# Designing a nanobody against a heavy-metal-associated domain

The target is a heavy-metal-associated domain-containing protein from Eubacteriales, possibly a single domain of it.

Target sequence: MNQVHYNVSGLINNPVKTQVKNVLEEIDGVQKVNIDLGRSTVEVHYNDPADDCSIRNAIEHVGCKVND

Starting nanobody, numbered sequentially along the chain like the target: QVQLVETGGGLVQAGGSLRLSCAASGRTSSLKIMAWFRQAPGTEREFVALIKYDGSTEYADSVKGRFVISRDNDKNMAYLQMNSLKSEDTAIYYCGASVVLPRSPLRTTEAYWYWGQGTQVTVSS

Structure prediction before any mutation:
């Protein structure tokens, strides 16, 4: 089991949170998604075939930005 | 954002060959899957072929043995070699791609996040 924890800009409201959660849950291998609007964070637990690159790309596809 | 551009369509005689290309640009560092679909007038978009980043491929039964999909990961290109073309292959061919491998069935349009504008292939008898 792998995990990532990102600071994410653009998590401005519940509709956006729902969009991000939905797109991440669509990725094969994603097990758990935690989104904290107040902290602007996204935490993802995952196995293969999901990977860090796919998760980042999905968050950015919604229009958010992953801050390193 | 990924942009896809198809080229290589045209008019060809039955029994002939044609090679389609799909060029991906933009944020392409992790295209996990690319595919070709086609659509004839009055029909839904139909799966033709797919290729994953690791090189594995799948084909619709109607094109197996005649079409070959390939990709160049360094150039973010996908190709469709179409041989032994038949009139029923006449359609607009669309390139699709995604930066994730989704849970959705990969032979469905829902699996693909980006699409090109399509290229016409017309097979004359």
């Amino acid at each position: 089991m792998n995990q990532v924890h990102y600071n994410v800009s653009g998590l401005i409201n519940n509709p956006v949170k729902t969009q991000v959660k939905n797109v991440l849950e669509e990725i094969d291998g994603v097990q758990k998604v935690n989104i904290d609007l107040g902290r602007s964070t996204v935490e993802v637990h995952y196995n293969d075939p999901a990977d860090d690159c796919s998760i980042r790309n999905a968050i950015e596809h919604v229009g958010c930005k992953v801050n390193d | 954002q990924v942009q896809l551009v198809e080229t290589g369509g045209g008019l060809v005689q039955a029994g002939g060959s044609l090679r389609l290309s799909c060029a991906a640009s933009g944020r392409t560092s992790s295209l996990k899957i690319m595919a070709w679909f086609r659509q004839a007038p009055g029909t839904e978009r139909e799966f033709v072929a797919l290729i994953k980043y690791d090189g594995s491929t799948e084909y619709a039964d109607s094109v197996k043995g005649r079409f070959v999909i390939s990709r160049d990961n360094d150039k973010n290109m996908a190709y469709l070699q179409m041989n032994s073309l038949k009139s029923e292959d006449t359609a607009i061919y669309y390139c699709g791609a995604s930066v994730v491998l989704p849970r959705s069935p990969l032979r469905t349009t829902e699996a693909y996040w980006y699409w090109g504008q399509g290229t016409q292939v017309t097979v004359s008898s």

All structures and binding effects described here are computational predictions, not laboratory measurements.

## The binder's CDR1 and CDR3 loops

In CDR1, the binder's S30 rests against target C53. Is the S30->Y mutant predicted to bind more or less avidly than the starting design? About equally avidly. Tyrosine keeps the C53 contact and adds a hydrogen bond to target D51, but a new bond need not bring a net gain. The starting design remains the running best.

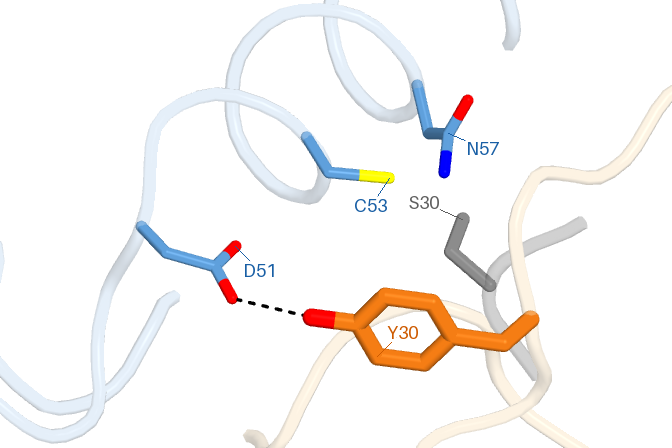
S30->Y near target D51, C53 and N57, with the old side chain in gray, the new one in orange and target residues in blue. Only one of the repeated predictions is pictured each time, with dashes for its possible hydrogen bonds; some don't hold up in repeat predictions, and the text doesn't count them.

The binder's W113, in CDR3, lies against V23, A58 and H61 on the target's helices. Does W113->N weaken or strengthen predicted binding? It weakens it greatly. The mutant has no reliable modelled placement on the target. A small polar amide probably cannot cover the surface that tryptophan's broad rings do, so W113 stays.

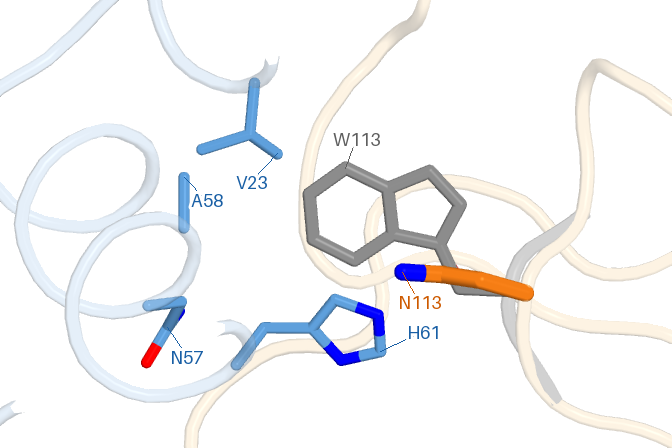
W113->N, laid onto the earlier design's pose, with target V23, N57, A58 and H61.

Also in CDR3, L101 forms a backbone-to-backbone hydrogen bond with target D28 and leans on target P49. Is the L101->G mutant predicted to be the better binder? No, far worse, and its position on the target becomes uncertain. Glycine has nothing to set against the proline, and its flexibility may also loosen the backbone that pairs with D28.

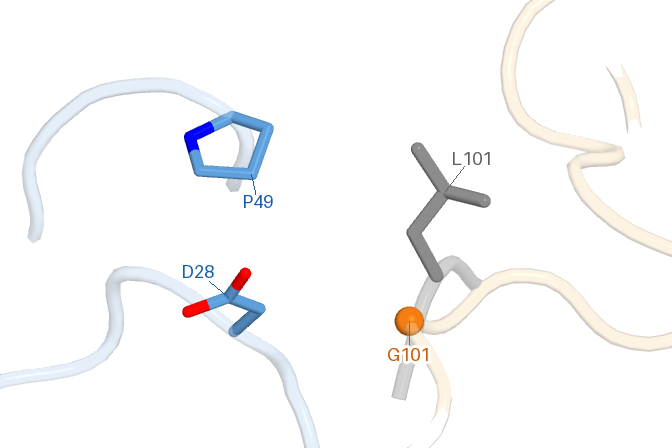
L101->G beside target D28 and P49.

The CDR3 residue R103 hydrogen-bonds to the backbone of target E25 and V30, pairs its own backbone with that of E26, and presses against E26 and D28. Is the binder expected to bind better with R103->H? No, worse. No dependable pose emerges. Histidine is shorter and mostly uncharged, so it likely cannot match arginine's reach into this acidic stretch.

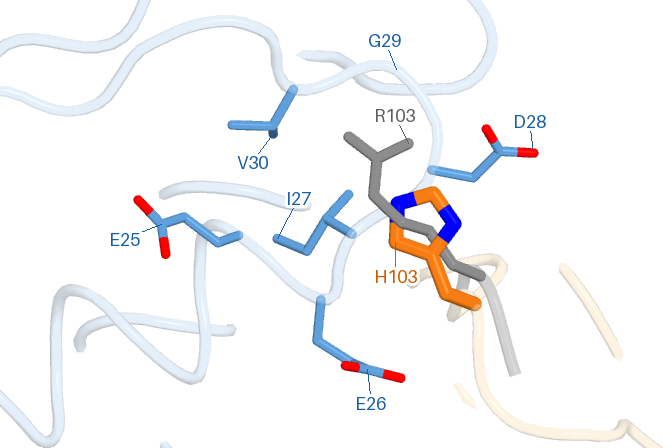
R103->H beside target residues E25 through V30.

Back in CDR1, S30 still touches target C53. Would you expect S30->N to bind more or less avidly than the running best? The prediction is about level. Asparagine sits against C53 as serine does. Together with the tyrosine result, this suggests a tolerant position, and serine is retained.

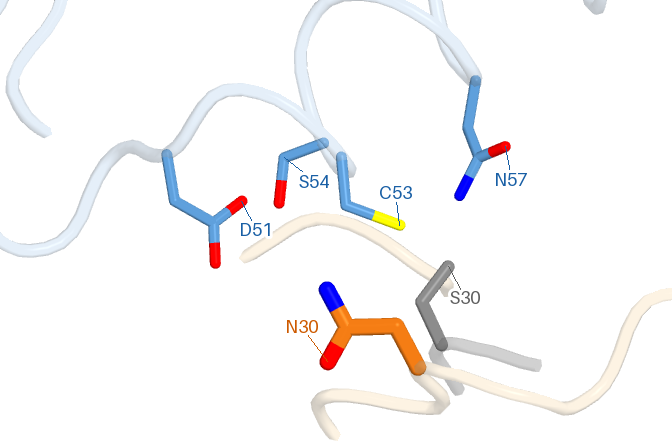
S30->N with target D51, C53, S54 and N57.

## CDR3 residues 99 to 103

The binder's L101 meets the target's loops at D28 and P49. Does L101->I weaken or strengthen modelled binding? It strengthens it, and this mutant becomes the running best. Isoleucine makes the same backbone bond and the same P49 contact, so the contacts do not explain the gain. Its branch close to the backbone may favor a loop shape suited to pairing with D28.

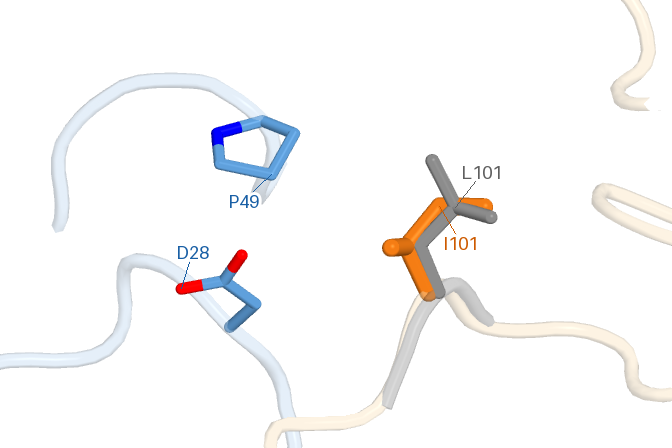
L101->I next to target D28 and P49.

The newly adopted I101 now holds those contacts with target D28 and P49. Is I101->K predicted to make the better binder? No, a much poorer one, with no trustworthy docked arrangement. A positive charge near an aspartate may look attractive, but the bond to D28 runs through the backbone. The position seems to prefer a branched nonpolar side chain to a flexible charged one.

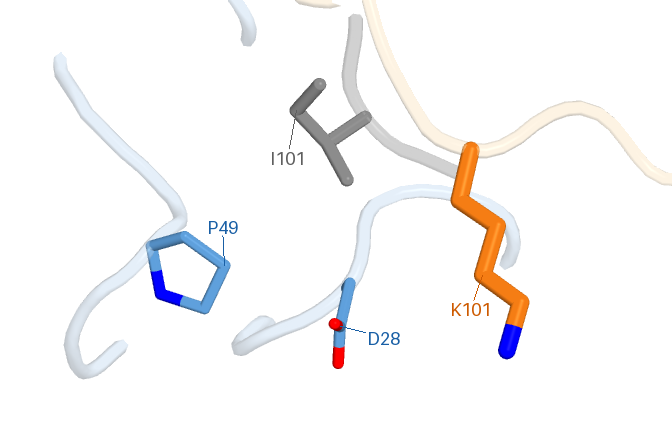
I101->K with target D28 and P49.

The binder's R103 bonds to the target backbone at E25, E26 and V30. Is predicted binding better with R103->M? No, far worse, and the model cannot place the mutant with confidence. Methionine is long and flexible like arginine, but it carries no charge and its side chain donates no hydrogen bonds. Length alone is apparently not enough.

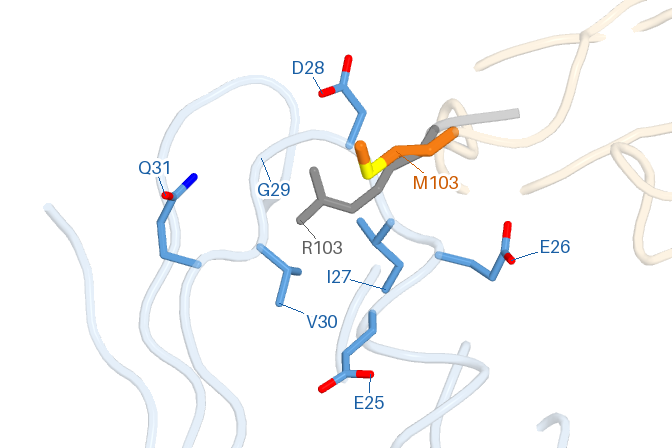
R103->M along target residues E25 through Q31.

The binder's V99 sits against N57, on a target helix. Should the V99->I mutant bind more or less avidly than the running best? Less avidly, by prediction, so valine stays. Isoleucine still touches N57 and gains no new partner. Extra nonpolar bulk may be hard to accommodate beside this polar residue.

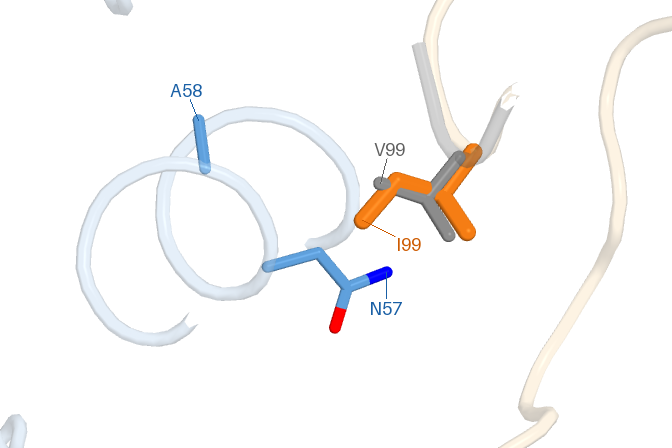
V99->I near target N57 and A58.

The binder's R103 reaches the backbone of target E25 and V30, where a helix gives way to a loop. Does R103->S weaken or strengthen computed binding? It weakens it sharply, leaving the pose unresolved. Serine can donate a hydrogen bond, but its hydroxyl is probably too near the binder's own backbone to reach arginine's partners.

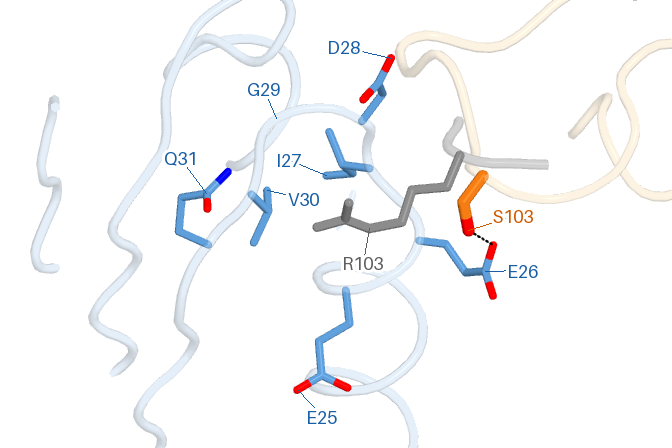
R103->S facing target residues E25 through Q31.

Besides its hydrogen bonds, R103 lies against target E26 and D28. Is the R103->A mutant predicted to be the better binder? No, far worse, and no convincing complex is modelled. Alanine can in principle still make a backbone bond, so the loss points to arginine's side chain as the essential part.

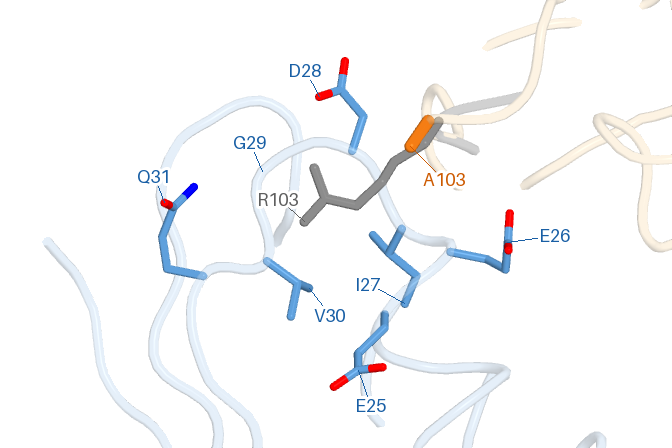
R103->A with target residues E25 through Q31.

R103 also places a positive charge among target E25, E26 and D28. Does the model favor binding with R103->T? No, it is far worse. Where this mutant would sit is unclear. Threonine offers a hydroxyl and a methyl group, but it likely shares serine's lack of reach and charge.

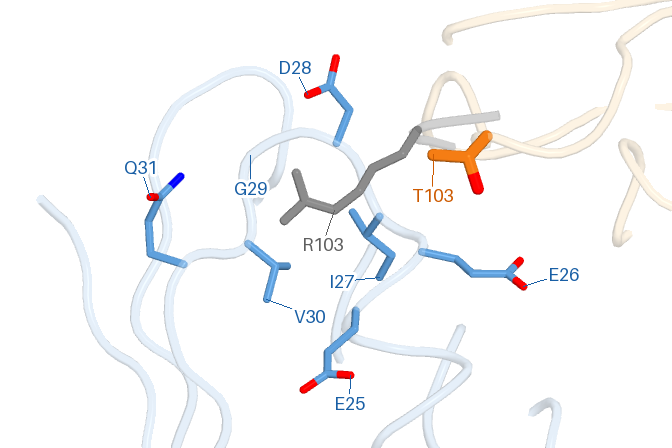
R103->T near target residues E25 through Q31.

The binder's V100 nestles against target I27 and S54. Is V100->T expected to bind more or less avidly than the running best? Much less avidly. Threonine touches the same residues, while elsewhere the binder's Y114 stops packing against target H61. Since threonine is nearly valine's shape, the likely cost is placing a polar hydroxyl against the nonpolar I27.

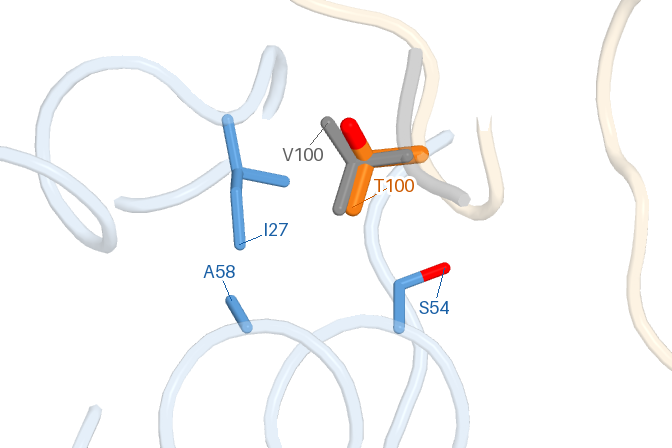
V100->T with target I27, S54 and A58.

The binder's R103 both lies along target E26 and D28 and bonds to the nearby backbone. Does R103->I weaken or strengthen predicted binding? It weakens it severely, and no reliable pose is found. Isoleucine suits position 101, but here the target presents acidic groups and backbone atoms that a hydrocarbon side chain is unlikely to satisfy.

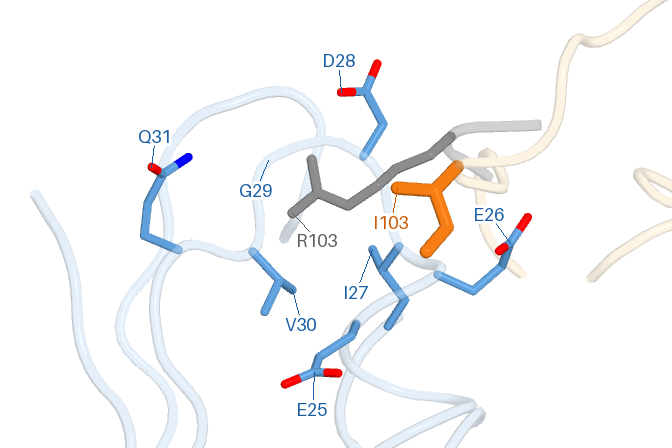
R103->I, laid onto the earlier design's pose, with target residues E25 through Q31.

The binder's P102 only grazes target E26 and D28. Is the P102->E mutant predicted to be the better binder? No, worse. The new glutamate lies close to the like charge of target E26, and the binder's R103 no longer packs against that residue. Repulsion is the likely cause, though losing proline's rigidity may contribute. P102 stays.

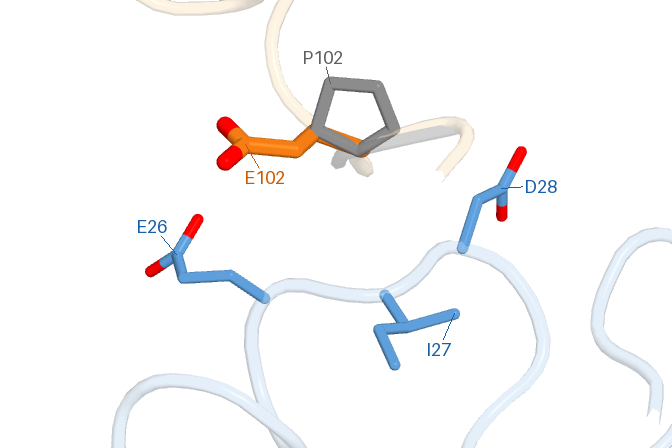
P102->E beside target E26, I27 and D28.

## Around target N57 and E26

In CDR1, R27 forms a salt bridge with target E60 in the starting model, but in the running best it merely brushes target N57. Is the binder predicted to bind better with R27->A? No, about the same. Alanine makes no lasting contact with the target, which suggests that this arginine contributes little at this stage. The replacement is not carried forward.

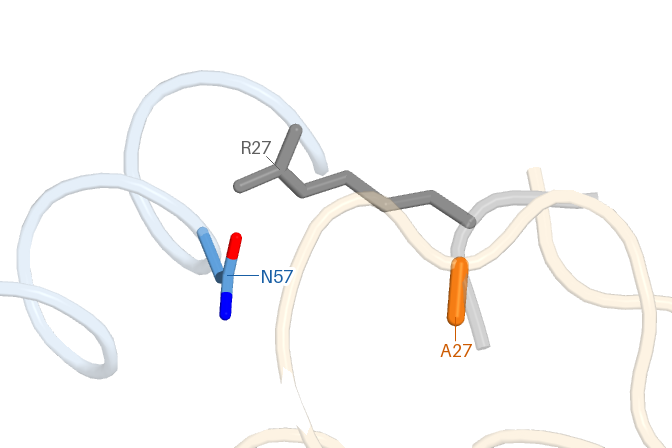
R27->A near target N57.

In CDR3, V100 still rests on target I27 and S54. Does the model have V100->I binding more or less avidly than the running best? More avidly, and the replacement is kept alongside I101. Isoleucine retains both contacts and extends to target E26, although the binder's R103 gives up its packing there. Set against the threonine result, this suggests a spot that rewards nonpolar surface and has room for a little more.

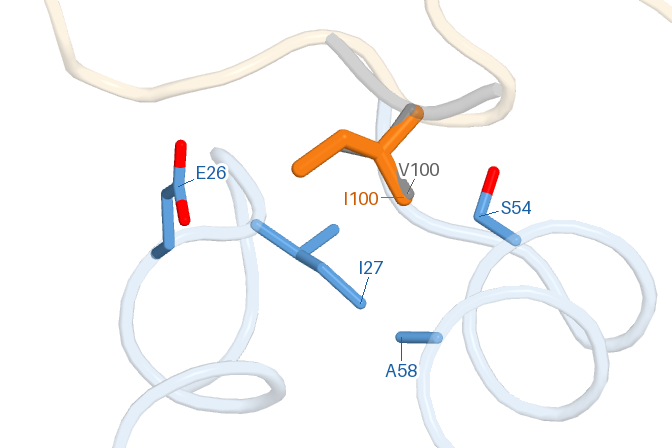
V100->I among target E26, I27, S54 and A58.

Next door, the binder's V99 touches target N57. Does V99->S weaken or strengthen predicted binding? It strengthens it greatly, giving a new running best. Serine stays against N57 and now hydrogen-bonds to it through the backbone, while the binder's framework residue Q1 gains a hydrogen bond to the backbone of target E60. A smaller side chain may let the loop settle closer, which would also fit the poorer result with isoleucine.

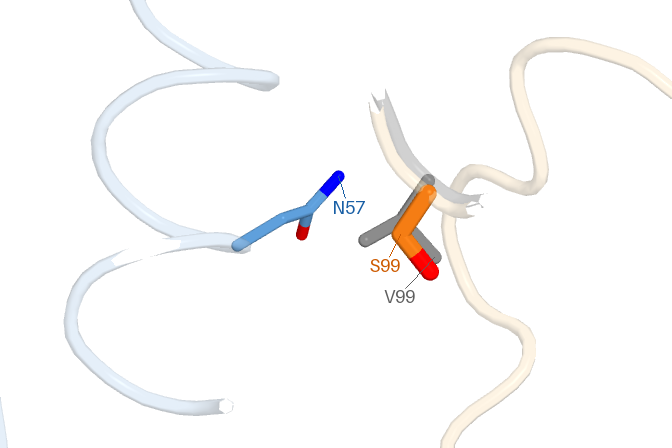
V99->S beside target N57.

With S99, I100 and I101 in place, R103 bonds to the backbone of target E25, E26 and V30 and lies against D28. Is R103->T predicted to give the better binder in this setting? No, a far worse one. This time there is a pose to inspect: threonine keeps the backbone pairing with E26 and the contact with D28, but the bonds to E25 and V30 disappear, as does the binder's Q1 bond to target E60. The improved neighbors apparently cannot make up for arginine's reach.

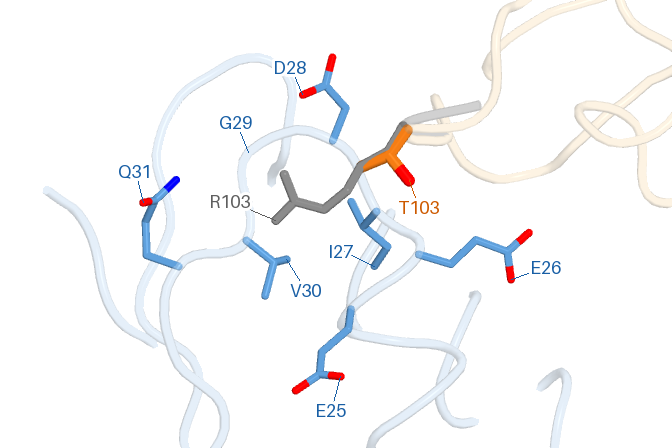
R103->T in the S99, I100 and I101 background, with target residues E25 through Q31.

## The interface as a whole

The best design overall carries V99->S + V100->I + L101->I. It is predicted to bind far better than the starting nanobody, and its interface is modelled with confidence.

Final sequence: QVQLVETGGGLVQAGGSLRLSCAASGRTSSLKIMAWFRQAPGTEREFVALIKYDGSTEYADSVKGRFVISRDNDKNMAYLQMNSLKSEDTAIYYCGASSIIPRSPLRTTEAYWYWGQGTQVTVSS

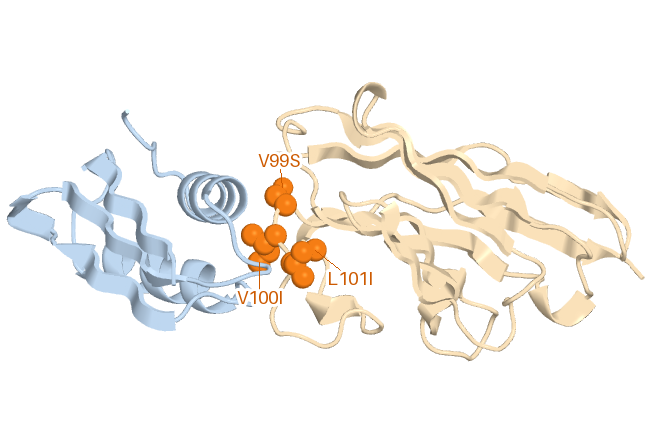
The whole final complex, with the target in pale blue, the binder in pale orange and the side chains that differ from the start as orange spheres.

The predictions favor a binder whose CDR3 carries the interface. At position 103 they call for arginine, whose long, charged side chain reaches the backbone of target E25 and V30; every substitute tried does worse. At 113 they favor keeping tryptophan, which covers target V23, A58 and H61 and, in the final model, hydrogen-bonds to E26. The binder's Y114 also engages target H61, though it is never replaced.

Binder positions 99 to 101 each have their own preference. The predictions favor a small serine at 99 beside target N57, a nonpolar isoleucine at 100 against E26, I27 and S54, and isoleucine at 101, where the backbone bond to D28 persists in the final model even though the P49 contact does not.

CDR1 appears more forgiving where it is tested, at 27 and 30. In the final model, the binder's R27 again forms a salt bridge with target E60, S30 hydrogen-bonds to target N57, and the untested K32 forms a salt bridge with target D51.

The predictions argue against extra bulk at binder position 99, a polar group at 100, glycine or lysine at 101, a negative charge at 102 next to target E26, and trading either R103 or W113 for something smaller.